# Fitting an antibody to a PepSY domain

The target is a PepSY domain-containing protein from Novosphingobium. The site considered here combines a stretch of beta strand, the face of a helix and nearby loops.

Target sequence, possibly one domain of the protein: MAVPALAQADRFAADPRLDNKADSYGVSSRQAAHKCVAAAEDAAKTARFTGVEVIGIKTVERKSDGYEIEGWIRVSGGGPEWRDNAPARGSFECEISRGKIVDLDFDEISGL

Starting antibody Fv, with heavy (HC) and light (LC) variable domains: VH: EVQLEESGPELVRPGTSVKISCKASGYTFTSYHTGWVKQRPGHGFEWIGDIWVKVLFVTNNEKFRGKAILTADTSSSTAYMQLSSLTSEDSAVYFCARSNRKIIELNYWGQGTSVTVSS VL: DIVLTQAAFSNPVTLGASASISCRSSKSLQDDAGNTYLYWYLQKPGQSPQLLIYQASNRFSGAPDRFSGSGSGTDFTLRISRVEAEDVGVYYCAQDIRIPYTFGGGTKLEIK

Predicted structure:
């Protein structure tokens, strides 16, 4: 008996730019966005931010081999050198090629 | 010279865990992905997953989700794979290999780590 | 999952003769841009696999020029001209067009 993989609830289920239509490589824009959101939050947590949340999808660009996802991310709690613990907001850009994250960059967040 | 050196053979009991290391040299570790592959006699090769060490992001074959945990330590240029809840089906040779960013061109391989699970 | 099918044994060949090894994919490994995501590996006895051919027809660095790859879509062939004793081993095809990446069952080259 195989236990079904637990699907994480899609915080962006209502976003009209995302759908479940698989591309030629078997990957949908919703799957790509989910992977990118998870990766962006994990990268921020690895950089020791404790308050980490992707707050929205900025763009969804379809590419010949996959997707480019831009999103908005808010972080806080960046350790002793993070000034006054104020939340910071910035963006990330994530590239998916045939289901694999191949690039991930952040803008406007010190320490990322 | 690109090299990947895996840790030595493991003889382990069912229900335990084992952690295999893969030390990379001769290239910039963070510029490549490190993939993991299982080889059992009569079953060929099975791709387990890879890790993009720039951001420590893991892509899994769903078959191995929960079985294999991929990590890396960029300061020592070493990738790791931990296999949990071992059974006889986990007895195999496990290879690490360097992979390009956009393609799974497993172009340089470690020497393999034999894991034998016996009661 | 994409299934790659290989015969377990090649036709036996004499040293210096040519050999061909086939790989058939359950789905096309070619995208709309014409890229082909098929690879050939050789595992010599007691050794790690080594990459011979990437993207169907390109020899990897260090692969002897007697190895050539051809095919498109779902049918692929590795050709070995002037077979040498050092060519003994098991030849595997592999694909990375879709996750999970998969390997063929391997074809053992036999020298008469």
């Amino acid at each position: 008996m195989a236990v079904p993989a637990l699907a994480q609830a899609d915080r962006f289920a209502a976003d009209p730019r995302l759908d479940n239509k698989a591309d030629s490589y078997g990957v949908s824009s919703r799957q790509a966005a989910h992977k990118c959101v998870a990766a962006a939050e994990d990268a921020a947590k690895t950089a020791r931010f404790t308050g980490v949340e992707v707050i929205g999808i900025k763009t969804v660009e379809r590419k010949s081999d996959g997707y480019e996802i831009e999103g908005w991310i808010r972080v806080s709690g960046g350790g002793p050198e993070w000034r006054d613990n104020a939340p910071a907001r910035g963006s990330f850009e994530c590239e998916i090629s045939r289901g694999k994250i191949v690039d991930l960059d952040f803008d406007e967040i010190s320490g990322l | 010279e690109v090299q990947l050196e895996e840790s030595g053979p493991e003889l382990v009991r069912p229900g335990t865990s084992v952690k295999i290391s893969c030390k990379a040299s001769g290239y910039t570790f963070t510029s490549y992905h490190t993939g993991w592959v299982k080889q059992r006699p009569g079953h060929g090769f099975e791709w387990i997953g890879d890790i993009w060490v720039k951001v420590l992001f893991v892509t899994n074959n769903e078959k191995f989700r929960g079985k294999a945990i991929l990590t890396a330590d960029t300061s020592s240029s070493t990738a790791y794979m931990q296999l949990s809840s071992l059974t006889s089906e986990d007895s195999a040779v496990y290879f690490c290999a360097r992979s390009n960013r956009k393609i799974i061109e497993l172009n340089y391989w470690g020497q393999g780590t034999s894991v034998t699970v016996s009661s | 999952d994409i299934v790659l099918t290989q015969a377990a044994f090649s036709n036996p060949v004499t040293l210096g003769a040519s050999a061909s090894i086939s790989c058939r994919s359950s789905k096309s490994l070619q995208d709309d841009a014409g890229n082909t995501y098929l690879y050939w590996y050789l595992q010599k006895p007691g050794q790690s696999p080594q990459l011979l051919i990437y993207q169907a027809s390109n020899r990897f660095s260090g692969a002897p020029d007697r190895f050539s790859g051809s095919g498109s879509g779902t049918d692929f062939t590795l050709r070995i001209s002037r077979v040498e004793a050092e060519d003994v081993g098991v030849y595997y095809c592999a694909q990375d067009i879709r996750i999970p990446y998969t390997f063929g069952g391997g074809t053992k080259l036999e020298i008469k």

All structures and binding outcomes here are computed predictions, unconfirmed by measurement. Antibody residues carry HC or LC, while unlabelled residues belong to the target; numbering is sequential along each chain. Each trial alters the working design, meaning the best so far, and is compared with it.

## The strand and the helix

Trial 1 pairs HC W52F with LC I99L. HC Trp52 rests against Ile101, Val102 and Asp103, and LC Ile99 against Gly99. Is this variant worth pursuing for binding?

Result: Yes, it is predicted to bind better, and both changes are kept. HC Phe52 gives up Ile101, LC Leu99 shifts to Lys100, and HC Arg101 trades its Val102 contact for a salt bridge with Asp103. That charge pairing may help, though neither change can be credited alone.

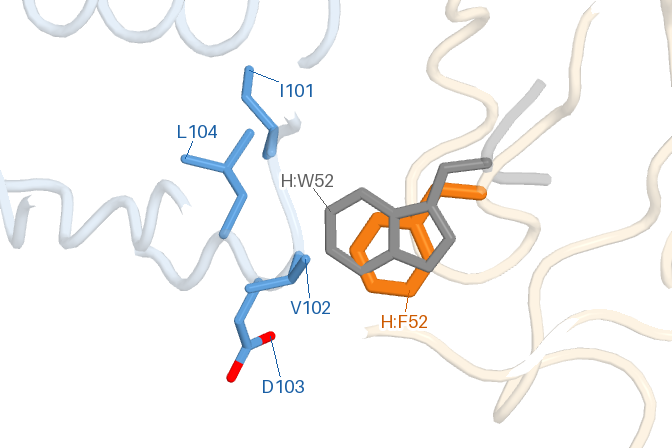
HC W52F beside Ile101, Val102 and Asp103, with the old side chain gray, the new one orange and target residues blue. Here and below, any dashes link polar atoms that lie close in one sampled model; the text goes by what most predictions agree on, which may be fewer bonds.

Trial 2 makes HC L56I and HC N100I. HC Leu56 grazes Thr46 on the helix, and HC Asn100 has no lasting target contact. Are these changes expected to increase affinity?

Result: No, a decrease is expected, so the working design stands. Neither isoleucine holds a contact with the target, which leaves the loss unexplained.

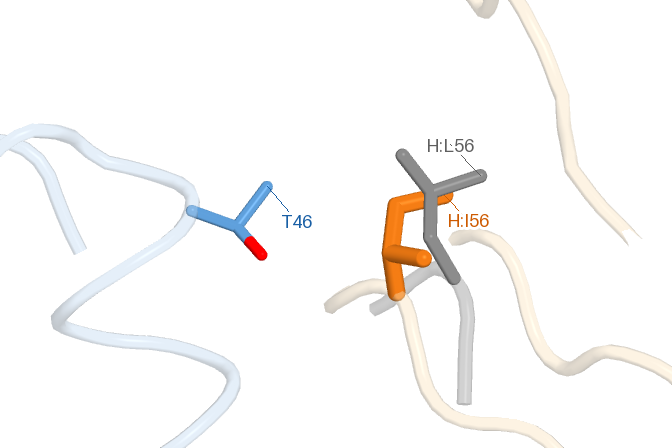
HC L56I near Thr46.

Trial 3 makes a single change, HC F57W. HC Phe57 lies against Ala39 on the helix and Ile101 on the strand. Is this variant predicted to bind less well than the working design?

Result: No, it is predicted to bind better, and the change is kept. HC Trp57 retains both contacts and reaches Ala38, while HC Arg101 regains Val102. The larger ring probably covers more of the nonpolar surface that the small alanines leave open.

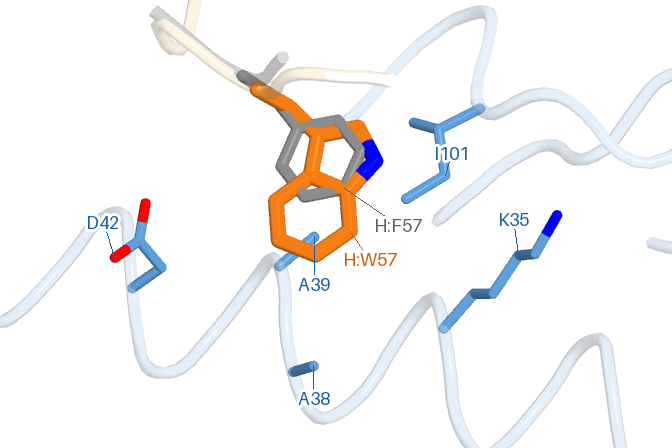
HC F57W with Ala38, Ala39, Asp42 and Ile101.

## Around Tyr25, Arg98 and Lys100

Trial 4 combines HC L56K and LC R98T. HC Leu56 brushes Thr46, while LC Arg98 lies against Tyr25 and hydrogen-bonds to the Ser24 backbone. What is the expected affinity change?

Result: A decrease is expected, and neither change is kept. HC Lys56 still only brushes Thr46. LC Thr98 loses the Ser24 bond and scarcely reaches Tyr25, which LC Asp31 also releases. A looser hold on this loop probably outweighs a new backbone hydrogen bond between LC Ile97 and the target's Arg98.

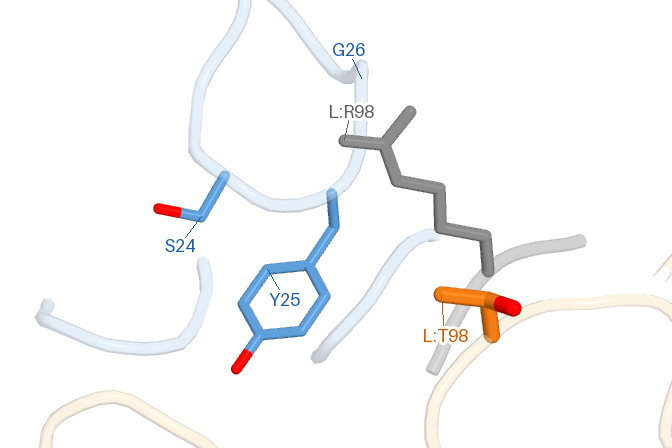
LC R98T beside Ser24, Tyr25 and Gly26.

Trial 5 introduces HC H33W and LC L99E. HC His33 touches Lys100 and hydrogen-bonds to the Ile101 backbone, while LC Leu99 sits against Gly99 and Lys100. Is this variant worth pursuing for binding?

Result: No, it is predicted to bind far worse and is dropped. It cannot be placed reliably on the target, so its contacts are unknown. Tryptophan may be too bulky here, or glutamate may be costly to bury.

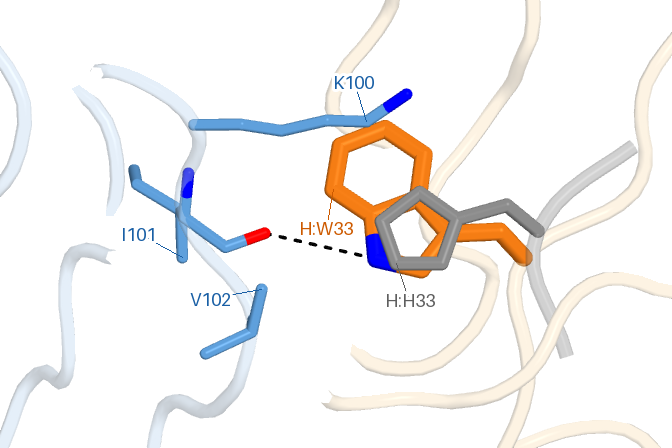
HC H33W with Lys100, Ile101 and Val102.

Trial 6 makes LC D31R and LC D96S. LC Asp31 touches and hydrogen-bonds to Tyr25, while LC Asp96 holds Arg98 through a salt bridge and a backbone hydrogen bond. Is the pair expected to increase affinity?

Result: No, a large decrease is expected, and the pair is discarded. No dependable binding arrangement emerges. Removing negative charges and adding a positive one near Arg98 plausibly spoils the electrostatic match.

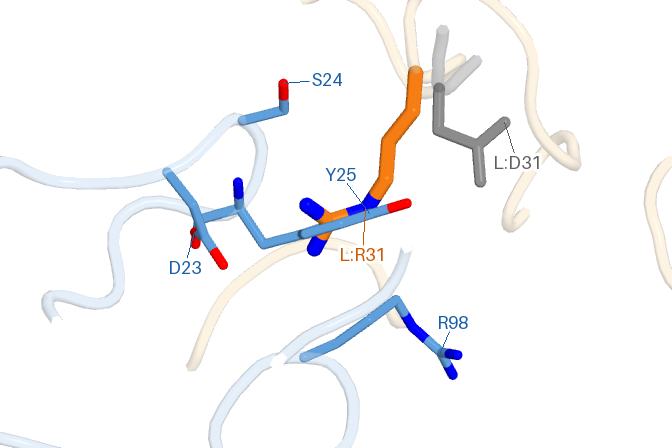
LC D31R, with the variant laid onto the earlier design's pose, near Ser24, Tyr25 and Arg98.

Trial 7 pairs LC D32E with LC I97W. LC Asp32 hydrogen-bonds to Ser24, and LC Ile97 leans on Tyr25. Would this variant be expected to bind less well than the working design?

Result: Yes, it is predicted to bind far more weakly, and neither change stays. LC Glu32 loses Ser24, while LC Trp97 keeps Tyr25 and adds a backbone hydrogen bond to Arg98. The longer acid or bulkier ring may fit poorly, but the contacts hardly explain so large a loss.

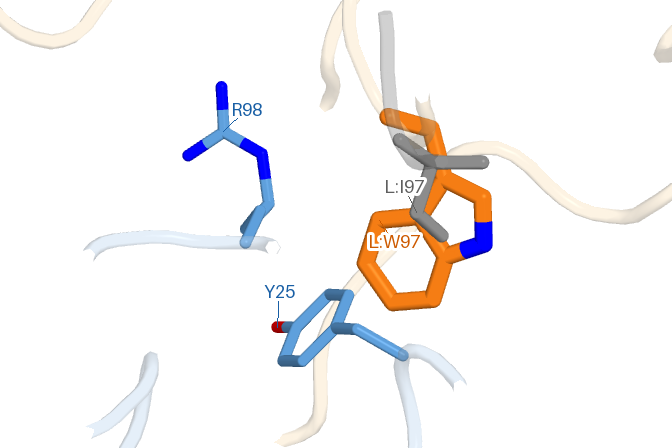
LC I97W with Tyr25 and Arg98.

## The heavy-chain loops along the strands

Trial 8 combines HC H33D and HC K102P. HC His33 contacts Lys100 and the Ile101 backbone. HC Lys102 forms salt bridges with Asp65 and Glu95, touches Ser97 and Val102, and makes a backbone hydrogen bond to Arg98. What is the expected affinity change?

Result: A large decrease is predicted, so the working design stands. HC Asp33 gains a salt bridge to Lys100 but loses the Ile101 bond, and HC Pro102 keeps only Ser97 and Val102. Proline has neither a charge nor a backbone NH, which likely contributes to the loss.

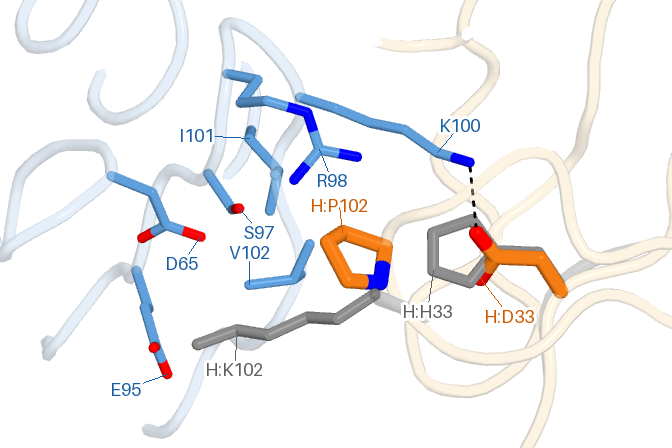
HC K102P and HC H33D with Asp65, Glu95, Arg98, Lys100 and Val102.

Trial 9 makes HC K102D and LC R98Q. HC Lys102 has Asp65 and Glu95 among its partners, and LC Arg98 holds Ser24 and Tyr25. Is this variant worth pursuing for binding?

Result: No, it is predicted to bind worse and is set aside. Neither new residue stays in contact with the target. Aspartate is probably repelled by the acids that suited lysine, and glutamine may lack arginine's reach.

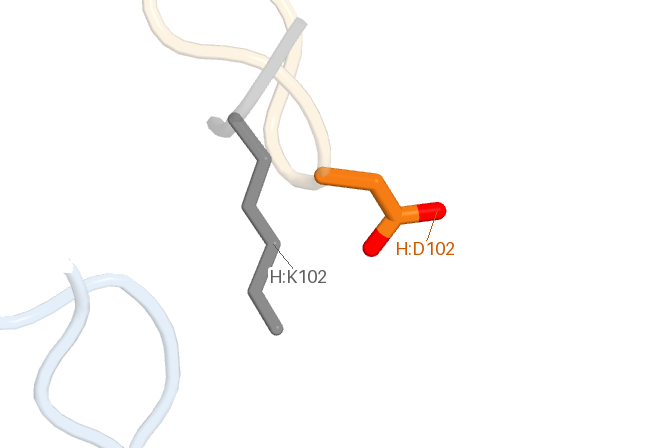
HC K102D, with the old binder laid onto the new pose and no target residue close enough to draw.

Trial 10 introduces HC F52Y and HC E105Y. HC Phe52 rests on Val102 and Asp103, and HC Glu105 forms a salt bridge with Lys100. Are these changes expected to increase affinity?

Result: Yes, an increase is expected, and both join the working design. HC Tyr52 adds contact with Ile101 and a hydrogen bond to Asp103, while HC Lys54 gains one to the Leu104 backbone. HC Tyr105 has no lasting target contact. The hydroxyl of HC Tyr52 is thus a plausible source of the gain, although it is not tested alone.

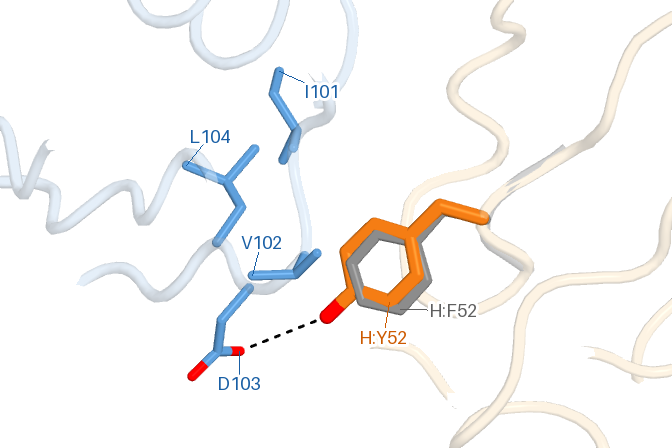
HC F52Y along Ile101, Val102, Asp103 and Leu104.

## Both flanks of the site

Trial 11 pairs HC I104L with LC I97F. HC Ile104 makes no persistent target contact, and LC Ile97 touches Tyr25. Is this variant expected to bind the target less well?

Result: Yes, it is predicted to bind more weakly, and the pair is dropped. HC Leu104 remains unengaged and LC Phe97 still meets Tyr25, but HC Arg101 loses a hydrogen bond to the Val102 backbone. A small shift in that heavy-chain loop may be responsible.

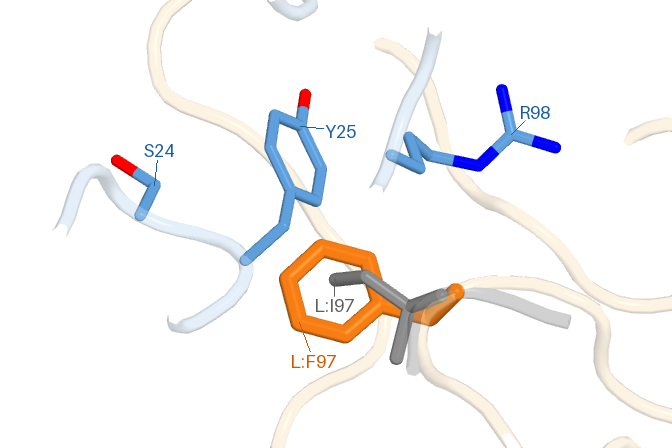
LC I97F near Ser24, Tyr25 and Arg98.

Trial 12 makes HC K54S and LC Y37A. HC Lys54 forms salt bridges with Asp103 and Asp105 and bonds to the Leu104 backbone. LC Tyr37 lies against Tyr25 and Arg98. What is the expected affinity change?

Result: A large decrease is expected, and neither change is kept. The variant's position on the target is uncertain. The shorter side chains presumably sacrifice charge pairing on one flank and aromatic packing on the other.

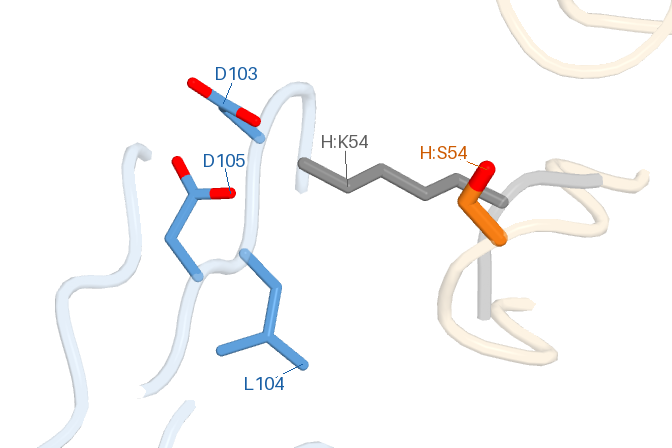
HC K54S, with the variant laid onto the earlier design's pose, beside Asp103, Leu104 and Asp105.

Trial 13 combines HC K102R and LC Y101R. HC Lys102 now contacts Glu95, Arg98 and Val102, while LC Tyr101 just grazes Lys100. Is this variant worth pursuing for binding?

Result: No, it is predicted to bind far worse and is discarded. HC Arg102 keeps only the Glu95 salt bridge, and LC Arg101 puts positive charge near Lys100. HC Ile104 picks up Lys100, but HC His33 stops packing against it and HC Arg101 releases Val102. Repulsion and disturbed packing may both contribute.

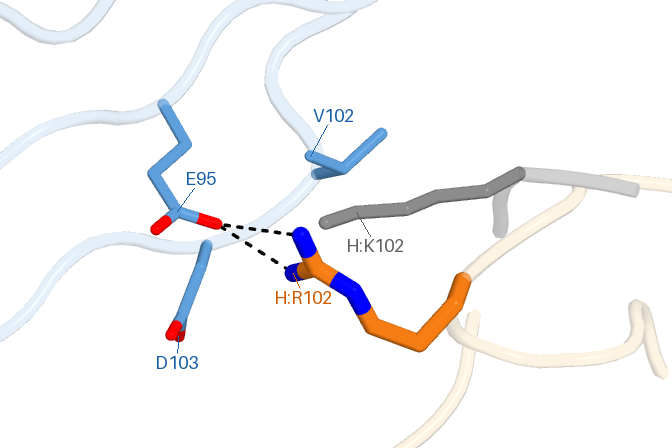
HC K102R with Glu95, Val102 and Asp103.

Trial 14 introduces LC D96A and LC R98Y. LC Asp96 pairs with the target's Arg98, and LC Arg98 contacts Ser24 and Tyr25. Is the pair expected to increase affinity?

Result: No, a decrease is expected, so the working design stands. LC Ala96 keeps the backbone bond without the salt bridge, and LC Tyr98 keeps Tyr25 without Ser24. LC Tyr37 gains a hydrogen bond to Arg98, but LC Asp31 loses its bond to Tyr25, HC His33 its packing against Lys100, and HC Lys54 its bridge to Asp103. The lost polar contacts probably dominate.

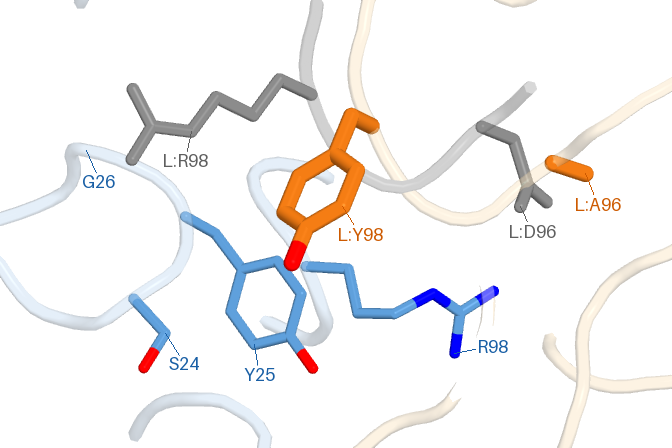
LC R98Y and LC D96A with Ser24, Tyr25, Gly26 and Arg98.

## The whole interface

The best design comes from trial 10 and carries HC W52Y, HC F57W, HC E105Y and LC I99L. It is predicted to bind far better than the starting antibody, with a confidently modelled interface.

Final sequence: VH: EVQLEESGPELVRPGTSVKISCKASGYTFTSYHTGWVKQRPGHGFEWIGDIYVKVLWVTNNEKFRGKAILTADTSSSTAYMQLSSLTSEDSAVYFCARSNRKIIYLNYWGQGTSVTVSS VL: DIVLTQAAFSNPVTLGASASISCRSSKSLQDDAGNTYLYWYLQKPGQSPQLLIYQASNRFSGAPDRFSGSGSGTDFTLRISRVEAEDVGVYYCAQDIRLPYTFGGGTKLEIK

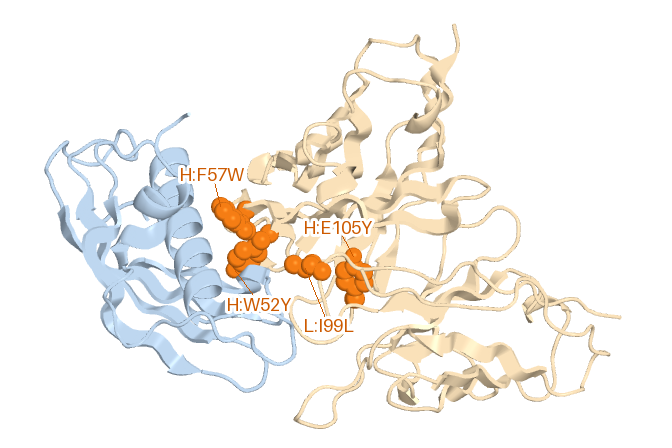
The final complex, with the target pale blue, the binder pale orange and side chains that differ from the start as orange spheres.

The predictions favor aromatic side chains over the strand and helix: tyrosine at HC 52 to cover Ile101 and Val102 and bond to Asp103, and tryptophan at HC 57 to reach Ala38 and Ala39. Leucine at LC 99 and histidine at HC 33 appear to suit the surface around Lys100.

They also favor complementary charges, with HC Lys54 facing Asp103 and Asp105, HC Lys102 facing Glu95, and LC Asp96 facing Arg98. HC Asp50 pairs with Lys100, though no trial tests it. The loop bearing Ser24 and Tyr25 seems best served by its original partners: LC Asp31, LC Asp32, LC Tyr37, LC Ile97 and LC Arg98.

The predictions discourage removing those salt bridges, replacing HC Lys102 or LC Arg98, putting an aromatic ring at LC 97, and bringing positive charge close to Lys100. Each warning comes from paired changes, so any single residue's share remains an inference.